Nanobody substitutions at the surface of a Solibacillus heme oxygenase

The target was a heme oxygenase from an unclassified Solibacillus, and the sequence used may be one domain of the protein. The site combined helices and strands bearing hydrophobic side chains with a long, polar, glycine-rich loop.

Target sequence: MYTVTNRILVKKGMGHKMAPAFTSGKALLNWGGFHKVEVNVCTQDEAHDEMNVMMYWDTLEQFEAWRASDDFKAAHSRGSEGSGGHGESPVISNRVVISEIVAVLA

Starting nanobody (VHH): QVQLQESGGGLVQAGGSLRLSCKASGITFGGFLTTWYRQAPGKERELVALIFGGDFTSTVDSVKGRFTISRDNVQNTVYLEMNNLKPEDTAVYYCNAEFLLIGEDYWGQGTQVTVSS

A model of the two together, with the target as the first chain:
Amino acid sequence: MYTVTNRILVKKGMGHKMAPAFTSGKALLNWGGFHKVEVNVCTQDEAHDEMNVMMYWDTLEQFEAWRASDDFKAAHSRGSEGSGGHGESPVISNRVVISEIVAVLA
Amino acid sequence: QVQLQESGGGLVQAGGSLRLSCKASGITFGGFLTTWYRQAPGKERELVALIFGGDFTSTVDSVKGRFTISRDNVQNTVYLEMNNLKPEDTAVYYCNAEFLLIGEDYWGQGTQVTVSS
């Protein structure tokens, strides 16, 4: 099983305000291999919050099939240089991390 | 496939109003950070307004009280209502939709707004 995590740095106080929007859509639930998405918020830094938007997938192949679908291919990208990194945006930057779950204690 | 199409630009006299539309296909805006940007000739692109989730919105100080961003989930369209337009609002306006779940974004082609004195 794999996690695909977008680590999003946001203005202080915005993590909890923005997090619910990531679980409002249902379309992803229909994709094979998709398990869940969860959002956690780190508030330890005084200057910003960090949202970690974590998707759980059975295989990377299934994630890549979803990512490669027509849903995500047709737009021009002008280098979304750390997501909304201009002026009044609540989003400061982001980093996508893909990891294999190799051990679990439960 | 994801496509964003802006419309509603044009020539308007100072003090006038326009409503820009950003219509999406291939996505539903509900999970996206949608941002209007503008770029005047010879200037850097600047953020104007954004909407995220159901009701989180923000606008830059230079347009606060004049511009309003909103979303219609039935029409899958994001709007920028621009009132009391000034010549300095003249620019190409771009719609950006970022899927923050995986950090991917999409841009429209832009729509020209020209404000004459």

Nothing was measured in an assay, and all structures and effects on binding were model predictions. Numbering is sequential along each chain and follows no antibody scheme.

At the start, the binder's CDR2 lay against target Met14, Met18, Ala21, Phe22 and Pro90, while CDR3 placed hydrophobic side chains against target Val53, Met55, Phe63, Trp66 and Phe72. Each design was made from, and compared with, the best one so far, called the working design.

1. Ile102→Val/Glu104→Val, both in CDR3, outperformed the starting nanobody in silico and became the working design. The smaller Val102 stayed on target Trp66 and exchanged Phe63 for Phe72. Position 104 gave up a salt bridge with target Arg67 to pack against Phe72 and Ala75, and binder Asp105 gained a backbone hydrogen bond with target His76. Covering this nonpolar patch may have been worth more than the charge pair.

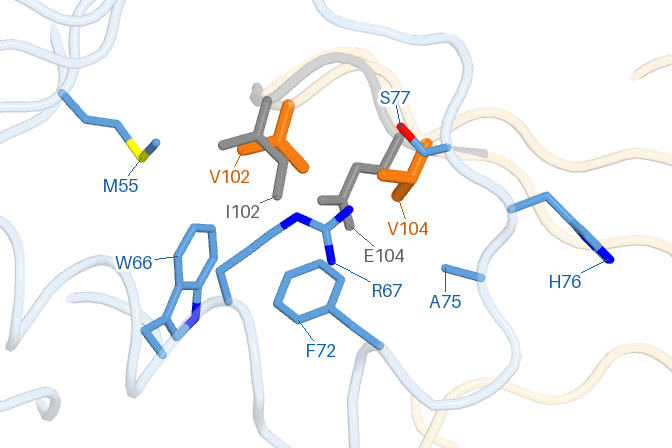
Ile102→Val/Glu104→Val is shown with old side chains in gray, new ones in orange, and target residues including Trp66, Arg67, Phe72 and Ala75 in blue. The close-ups each come from a single predicted structure, whose polar contacts are dashed; the text follows the consensus of the predictions, so the two can differ.

2. Gly30→Glu/Ser58→Glu/Asp105→Glu was favored by the calculation and carried forward. Glu105 kept the backbone bond to target His76 and the packing on Arg78, but replaced the Arg78 salt bridge with hydrogen bonds to His86 and the Gly79 backbone, plausibly through its longer reach. In CDR2, position 58 traded a hydrogen bond to target Glu88 for contact with Met14, while Glu30 in CDR1 only grazed target Ser24. No single substitution could be credited.

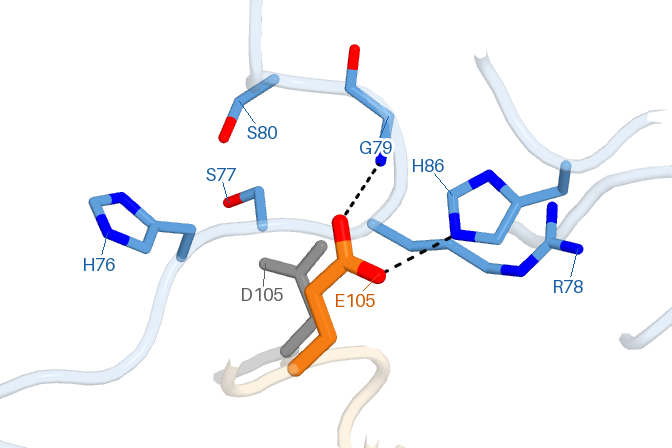
Asp105→Glu is shown beside target His76, Arg78, Gly79 and His86.

3. Phe56→Arg/Tyr106→His was a far poorer predicted binder. Phe56 in CDR2 had covered target Met14, Lys17 and Met18, and Tyr106 in CDR3 had rested on target Ala74 and Ala75 while hydrogen bonding to the Asp71 backbone. The variant could not be placed reliably. Arginine may have been repelled by the lysine, and histidine may have been too short to reach that backbone.

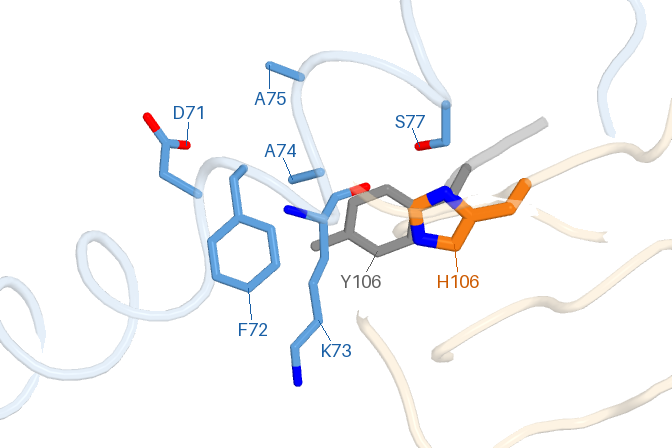
Tyr106→His appears with target Asp71, Ala74 and Ala75.

4. Leu33→Tyr/Leu101→Val/Val102→Thr was strongly disfavored by the calculation. In CDR3, Leu101 had packed against target Phe22, Val53 and Met55, and Val102 against target Phe63, Trp66 and Arg67. Leu33 in CDR1 had only brushed target Val91. No dependable complex emerged, but a shorter side chain and a new hydroxyl would both be expected to suit the largely hydrophobic surface under CDR3 poorly.

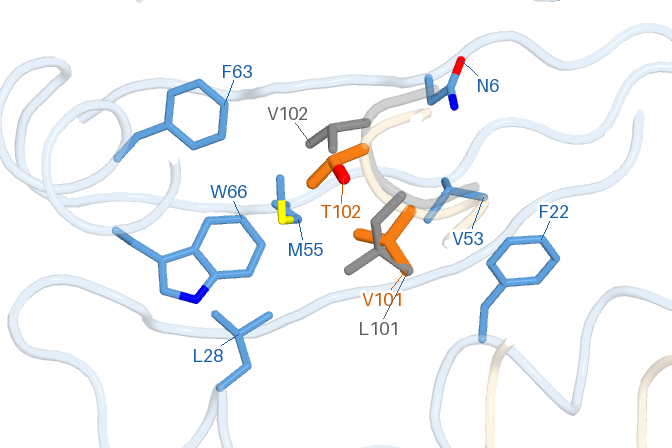
Leu101→Val/Val102→Thr is drawn among target Phe22, Val53, Met55, Phe63 and Trp66.

5. Glu58→Ser/Val104→Glu/Glu105→Asp, which restored three starting residues, underperformed by a wide margin in silico. Glu58 had touched target Met14, Val104 had lain on target Phe72, Ala75 and His76, and Glu105 had bonded to target Gly79 and His86. The new binding mode was uncertain. Since the starting nanobody had accommodated all three restored residues, their effect probably depended on the surrounding sequence.

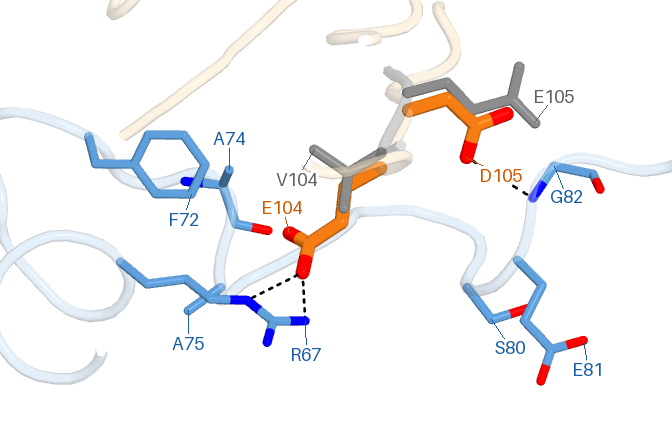
Val104→Glu/Glu105→Asp is shown near target Arg67, Phe72, Ala75 and Glu81.

6. Glu30→Val/Phe56→Ala/Leu100→Ile was predicted to impair binding severely. Leu100 in CDR3 had sat against target Phe22 and Val91, with its backbone hydrogen bonded to Asn6, whereas binder Glu30 had been peripheral. With no trustworthy pose to inspect, the likely liabilities were the loss of the ring over target Met14, Lys17 and Met18, and isoleucine's branching close to a bonded backbone.

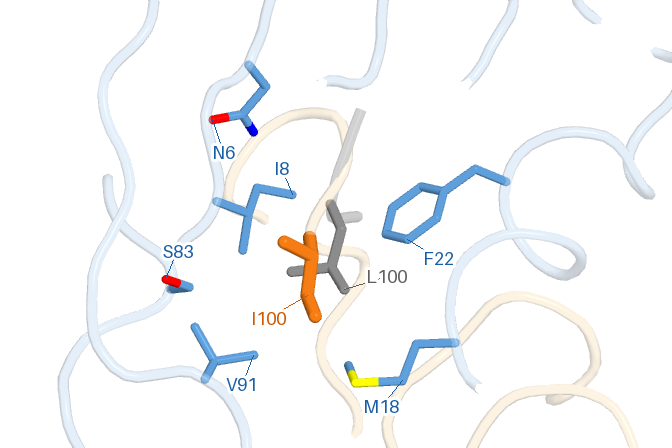
Leu100→Ile is seen with target Asn6, Phe22, Ser83 and Val91.

7. Phe52→Tyr/Leu100→Ile was far inferior by the score. Phe52 in CDR2 had fitted against target Met18, Ala21 and Phe22, whose side chains offer little to a hydroxyl. The variant had no reliable placement. Isoleucine may again have disturbed the contacts with target Asn6, Phe22 and Val91, but it was never tried alone.

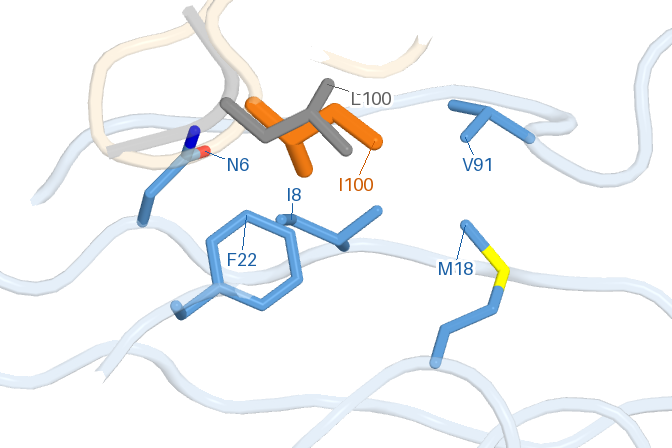
Leu100→Ile is drawn beside target Asn6, Ile8, Met18, Phe22 and Val91.

8. Leu33→Ile/Glu98→Thr greatly underperformed the working design in silico. Glu98 in CDR3 had packed against target Arg78 and formed a salt bridge with it, while binder Leu33 had scarcely met target Val91. The new contacts could not be determined, although a short, neutral threonine cannot reproduce that charge pair.

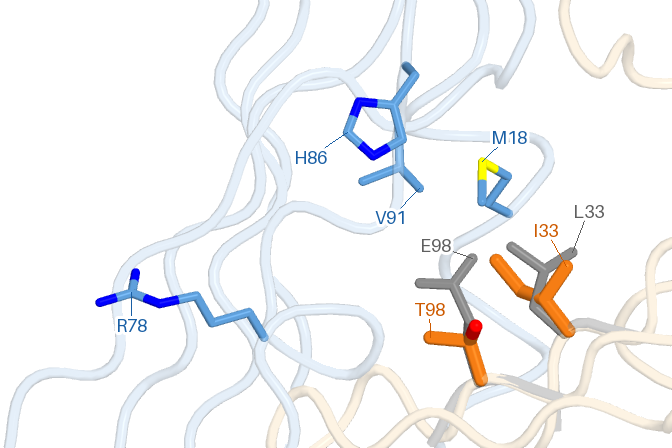
Leu33→Ile/Glu98→Thr appears with target Met18, Arg78, His86 and Val91.

9. Phe56→Gly/Leu101→Ile was heavily disfavored by the calculation. Ile101 retained leucine's contacts with target Phe22, Val53 and Met55, but Gly56 kept none of the packing on target Met14, Lys17 and Met18. Binder Phe52 also shifted from target Ala21 and Phe22 toward Lys17. This pointed to the missing ring as the main cost, perhaps partly because it had helped position the rest of CDR2.

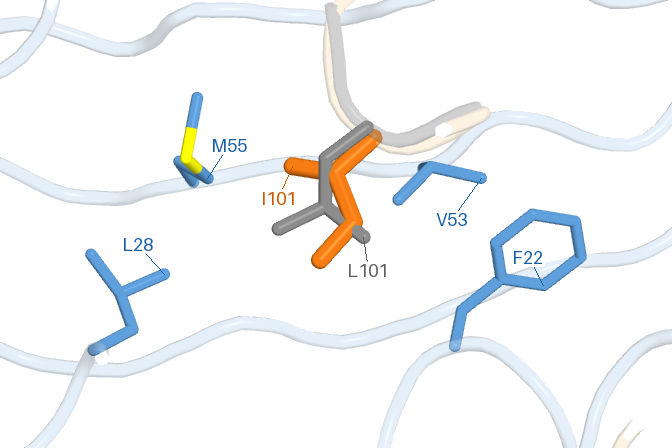
Leu101→Ile is shown among target Phe22, Leu28, Val53 and Met55.

10. Glu30→Leu/Glu98→Ser gave a much poorer predicted binder. Glu30 had made only glancing contact with target Ser24, whereas binder Glu98 had paired with target Arg78. The complex was too uncertain to interpret, but as in design 8, removing the arginine's acidic partner was a plausible cause.

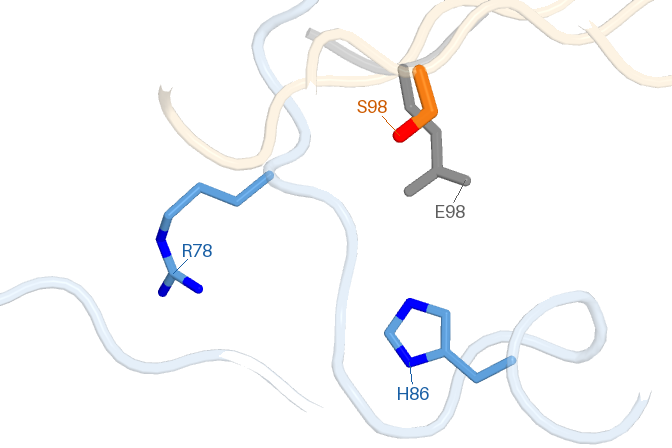
Glu98→Ser is drawn next to target Arg78 and His86.

11. Gly26→Phe/Leu33→Met, both in CDR1, was predicted to improve binding and became the working design. Met33 packed against target Val91, which leucine had hardly reached, while Phe26 remained as marginal to target Asp71 as glycine had been. Methionine's longer, flexible chain offered the more visible explanation, though the two substitutions were not separated.

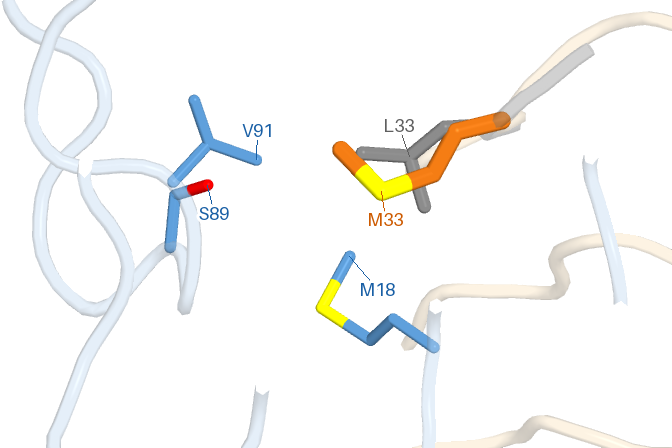
Leu33→Met is shown with target Met18, Ser89 and Val91.

12. Phe26→Ser/Phe52→Met/Glu105→Asp proved markedly inferior by the score. Ser26 stayed peripheral, and Met52 still met target Met18, Ala21 and Phe22. Asp105 held the backbone bond to target His76 but lost Arg78, Gly79 and His86, and binder Val104 came off target His76. The shorter acid seemed to engage the loop less well, though methionine may also have been an imperfect replacement for the ring.

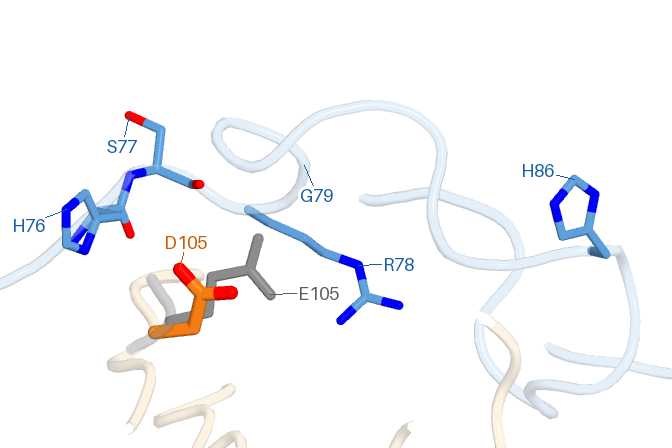
Glu105→Asp appears alongside target His76, Arg78, Gly79 and His86.

13. Phe99→Leu/Gly103→Thr/Glu105→Leu, all in CDR3, underperformed in silico. Leu99 preserved the packing on target Trp66 and Phe72. Thr103 exchanged glycine's backbone bond with target Arg78 for hydrogen bonds to Asn6 and Asn94, and Leu105 lost glutamate's hydrogen bonds and merely skimmed the target loop. The new bonds to the strands may have offset only part of what was lost along the loop.

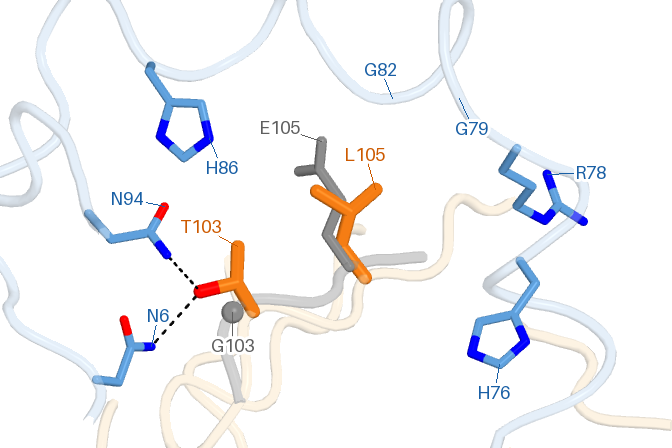
Gly103→Thr/Glu105→Leu is shown with target Asn6, His76, Arg78, His86 and Asn94.

14. Gly53→Val/Glu105→Gln was predicted to impair binding greatly. Val53 in CDR2 turned a faint contact with target Ala21 into packing, but binder Phe56 lost target Lys17 and Met18. Gln105 made no persistent contact, and the salt bridge from binder Glu98 to target Arg78 disappeared. Added bulk may have displaced CDR2, and removing the charge may have loosened the hold on the target loop.

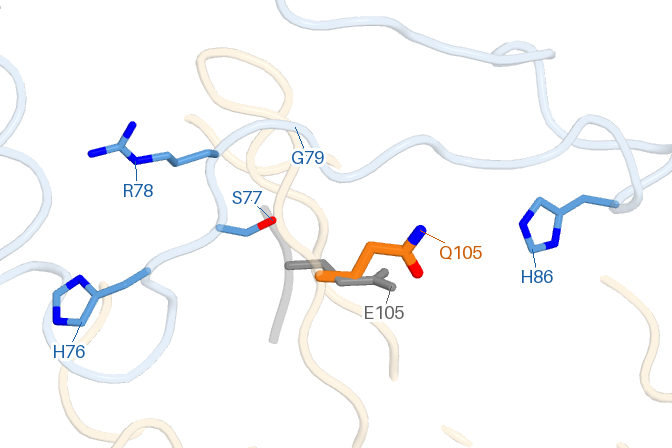
Glu105→Gln is drawn near target His76, Arg78, Gly79 and His86.

15. Thr34→Val/Asp55→Thr/Phe99→Asn was a better predicted binder and became the working design. Position 34 in CDR1 and position 55 in CDR2 had no lasting target contact before or after, and Asn99 only brushed target Trp66 and Phe72, where phenylalanine had packed. Binder Leu101 gained target Trp66 while losing Phe22 and Val53, and binder Val102 gained target Phe72. These contacts did not clearly explain the improvement.

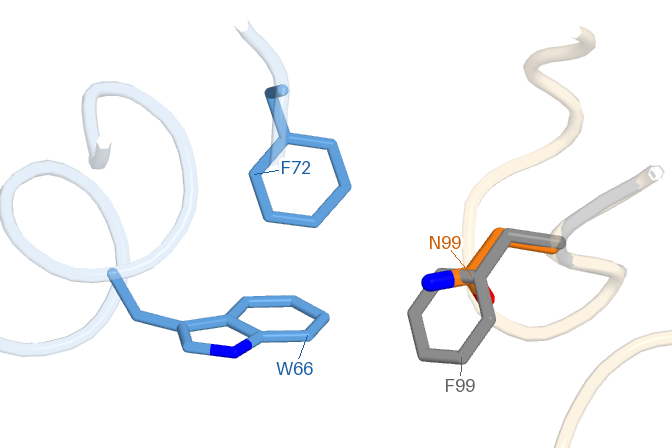
Phe99→Asn is seen beside target Trp66 and Phe72.

16. Glu98→Tyr/Tyr106→Trp was sharply disfavored by the calculation. Tyr98 hydrogen bonded to target Asn94 in place of the Arg78 salt bridge. Trp106 bonded to the backbone of target Ala75 instead of Asp71, and packed on Ala75 and Ser77. Binder Gly103 also lost its backbone bond to target Arg78, suggesting that the new aromatic contacts could not compensate for a weaker grip on that arginine.

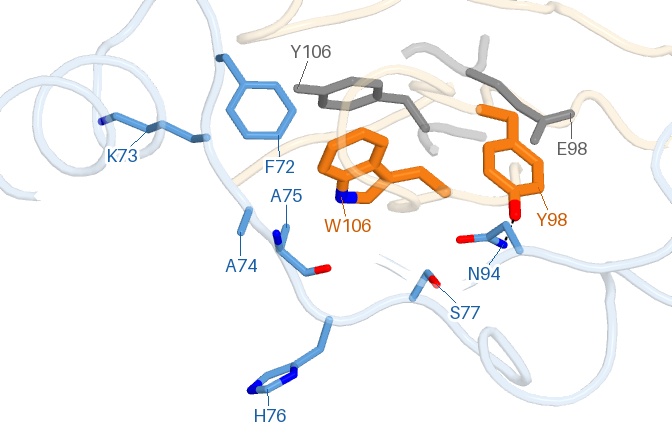
Glu98→Tyr/Tyr106→Trp appears with target Ala74, Ala75, Ser77 and Asn94.

17. Phe52→Tyr/Leu100→Arg/Gly103→Pro underperformed badly in silico. Binder Phe52 and Leu100 had shared the hydrophobic surface around target Phe22, and binder Gly103 had bonded to the backbone of target Arg78. No credible pose was obtained. A hydroxyl and a charge would be costly to bury on that surface, and proline restricts the backbone and lacks an amide hydrogen, so any of the three could have contributed.

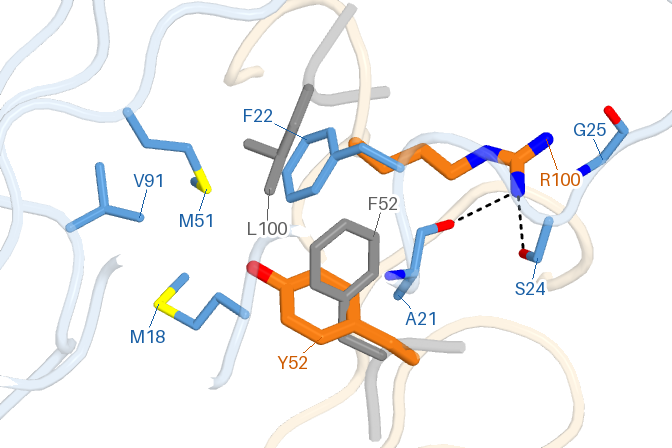
Phe52→Tyr/Leu100→Arg is shown among target Met18, Ala21, Phe22 and Val91.

Design 15 was the best overall, far superior to the starting nanobody by the score and with a confidently predicted interface. It accumulated the substitutions of designs 1, 2, 11 and 15.

Final nanobody: QVQLQESGGGLVQAGGSLRLSCKASFITFEGFMVTWYRQAPGKERELVALIFGGTFTETVDSVKGRFTISRDNVQNTVYLEMNNLKPEDTAVYYCNAENLLVGVEYWGQGTQVTVSS

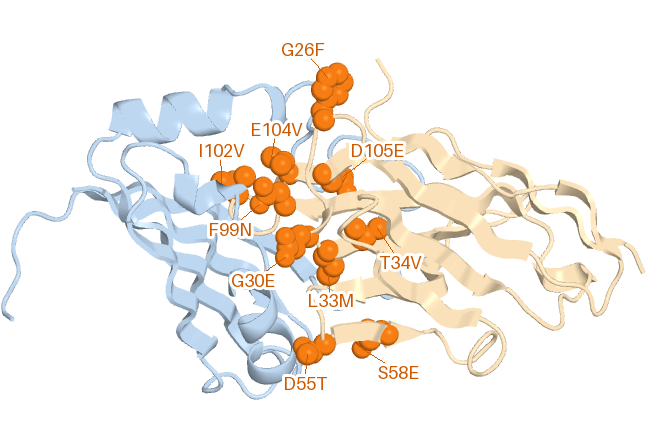
The whole final complex is shown with the target in pale blue, the binder in pale orange, and side chains that differ from the start as orange spheres.

The predictions favored a binder that covered the target's hydrophobic surface while holding its polar loop, although substitutions always came in groups and each positional preference is an inference. In CDR2, they favored Phe52 on target Met18, Ala21 and Phe22, and Phe56 on target Met14, Lys17 and Met18. In CDR3, they favored aliphatic side chains, with Leu100 on target Phe22 and Val91, Leu101 on target Met55 and Trp66, and Val102 and Val104 around target Phe72. Binder Met33 added packing on target Val91, while position 99 did not need a ring.

On the polar side, the calculation favored binder Glu98 paired with target Arg78, Gly103 bonded to that arginine's backbone, and Glu105 with the length and charge to engage target Gly79 and His86. Binder Tyr106 supplied a hydrogen bond to the target Asp71 backbone. The disfavored designs included those that neutralized either glutamate, shortened Glu105, replaced either CDR2 phenylalanine, added bulk at Gly53, or changed Leu100, Leu101, Gly103 or Tyr106. Binder positions 26, 30, 34 and 55, at or beyond the edge of the interface, accepted substitutions in favored designs.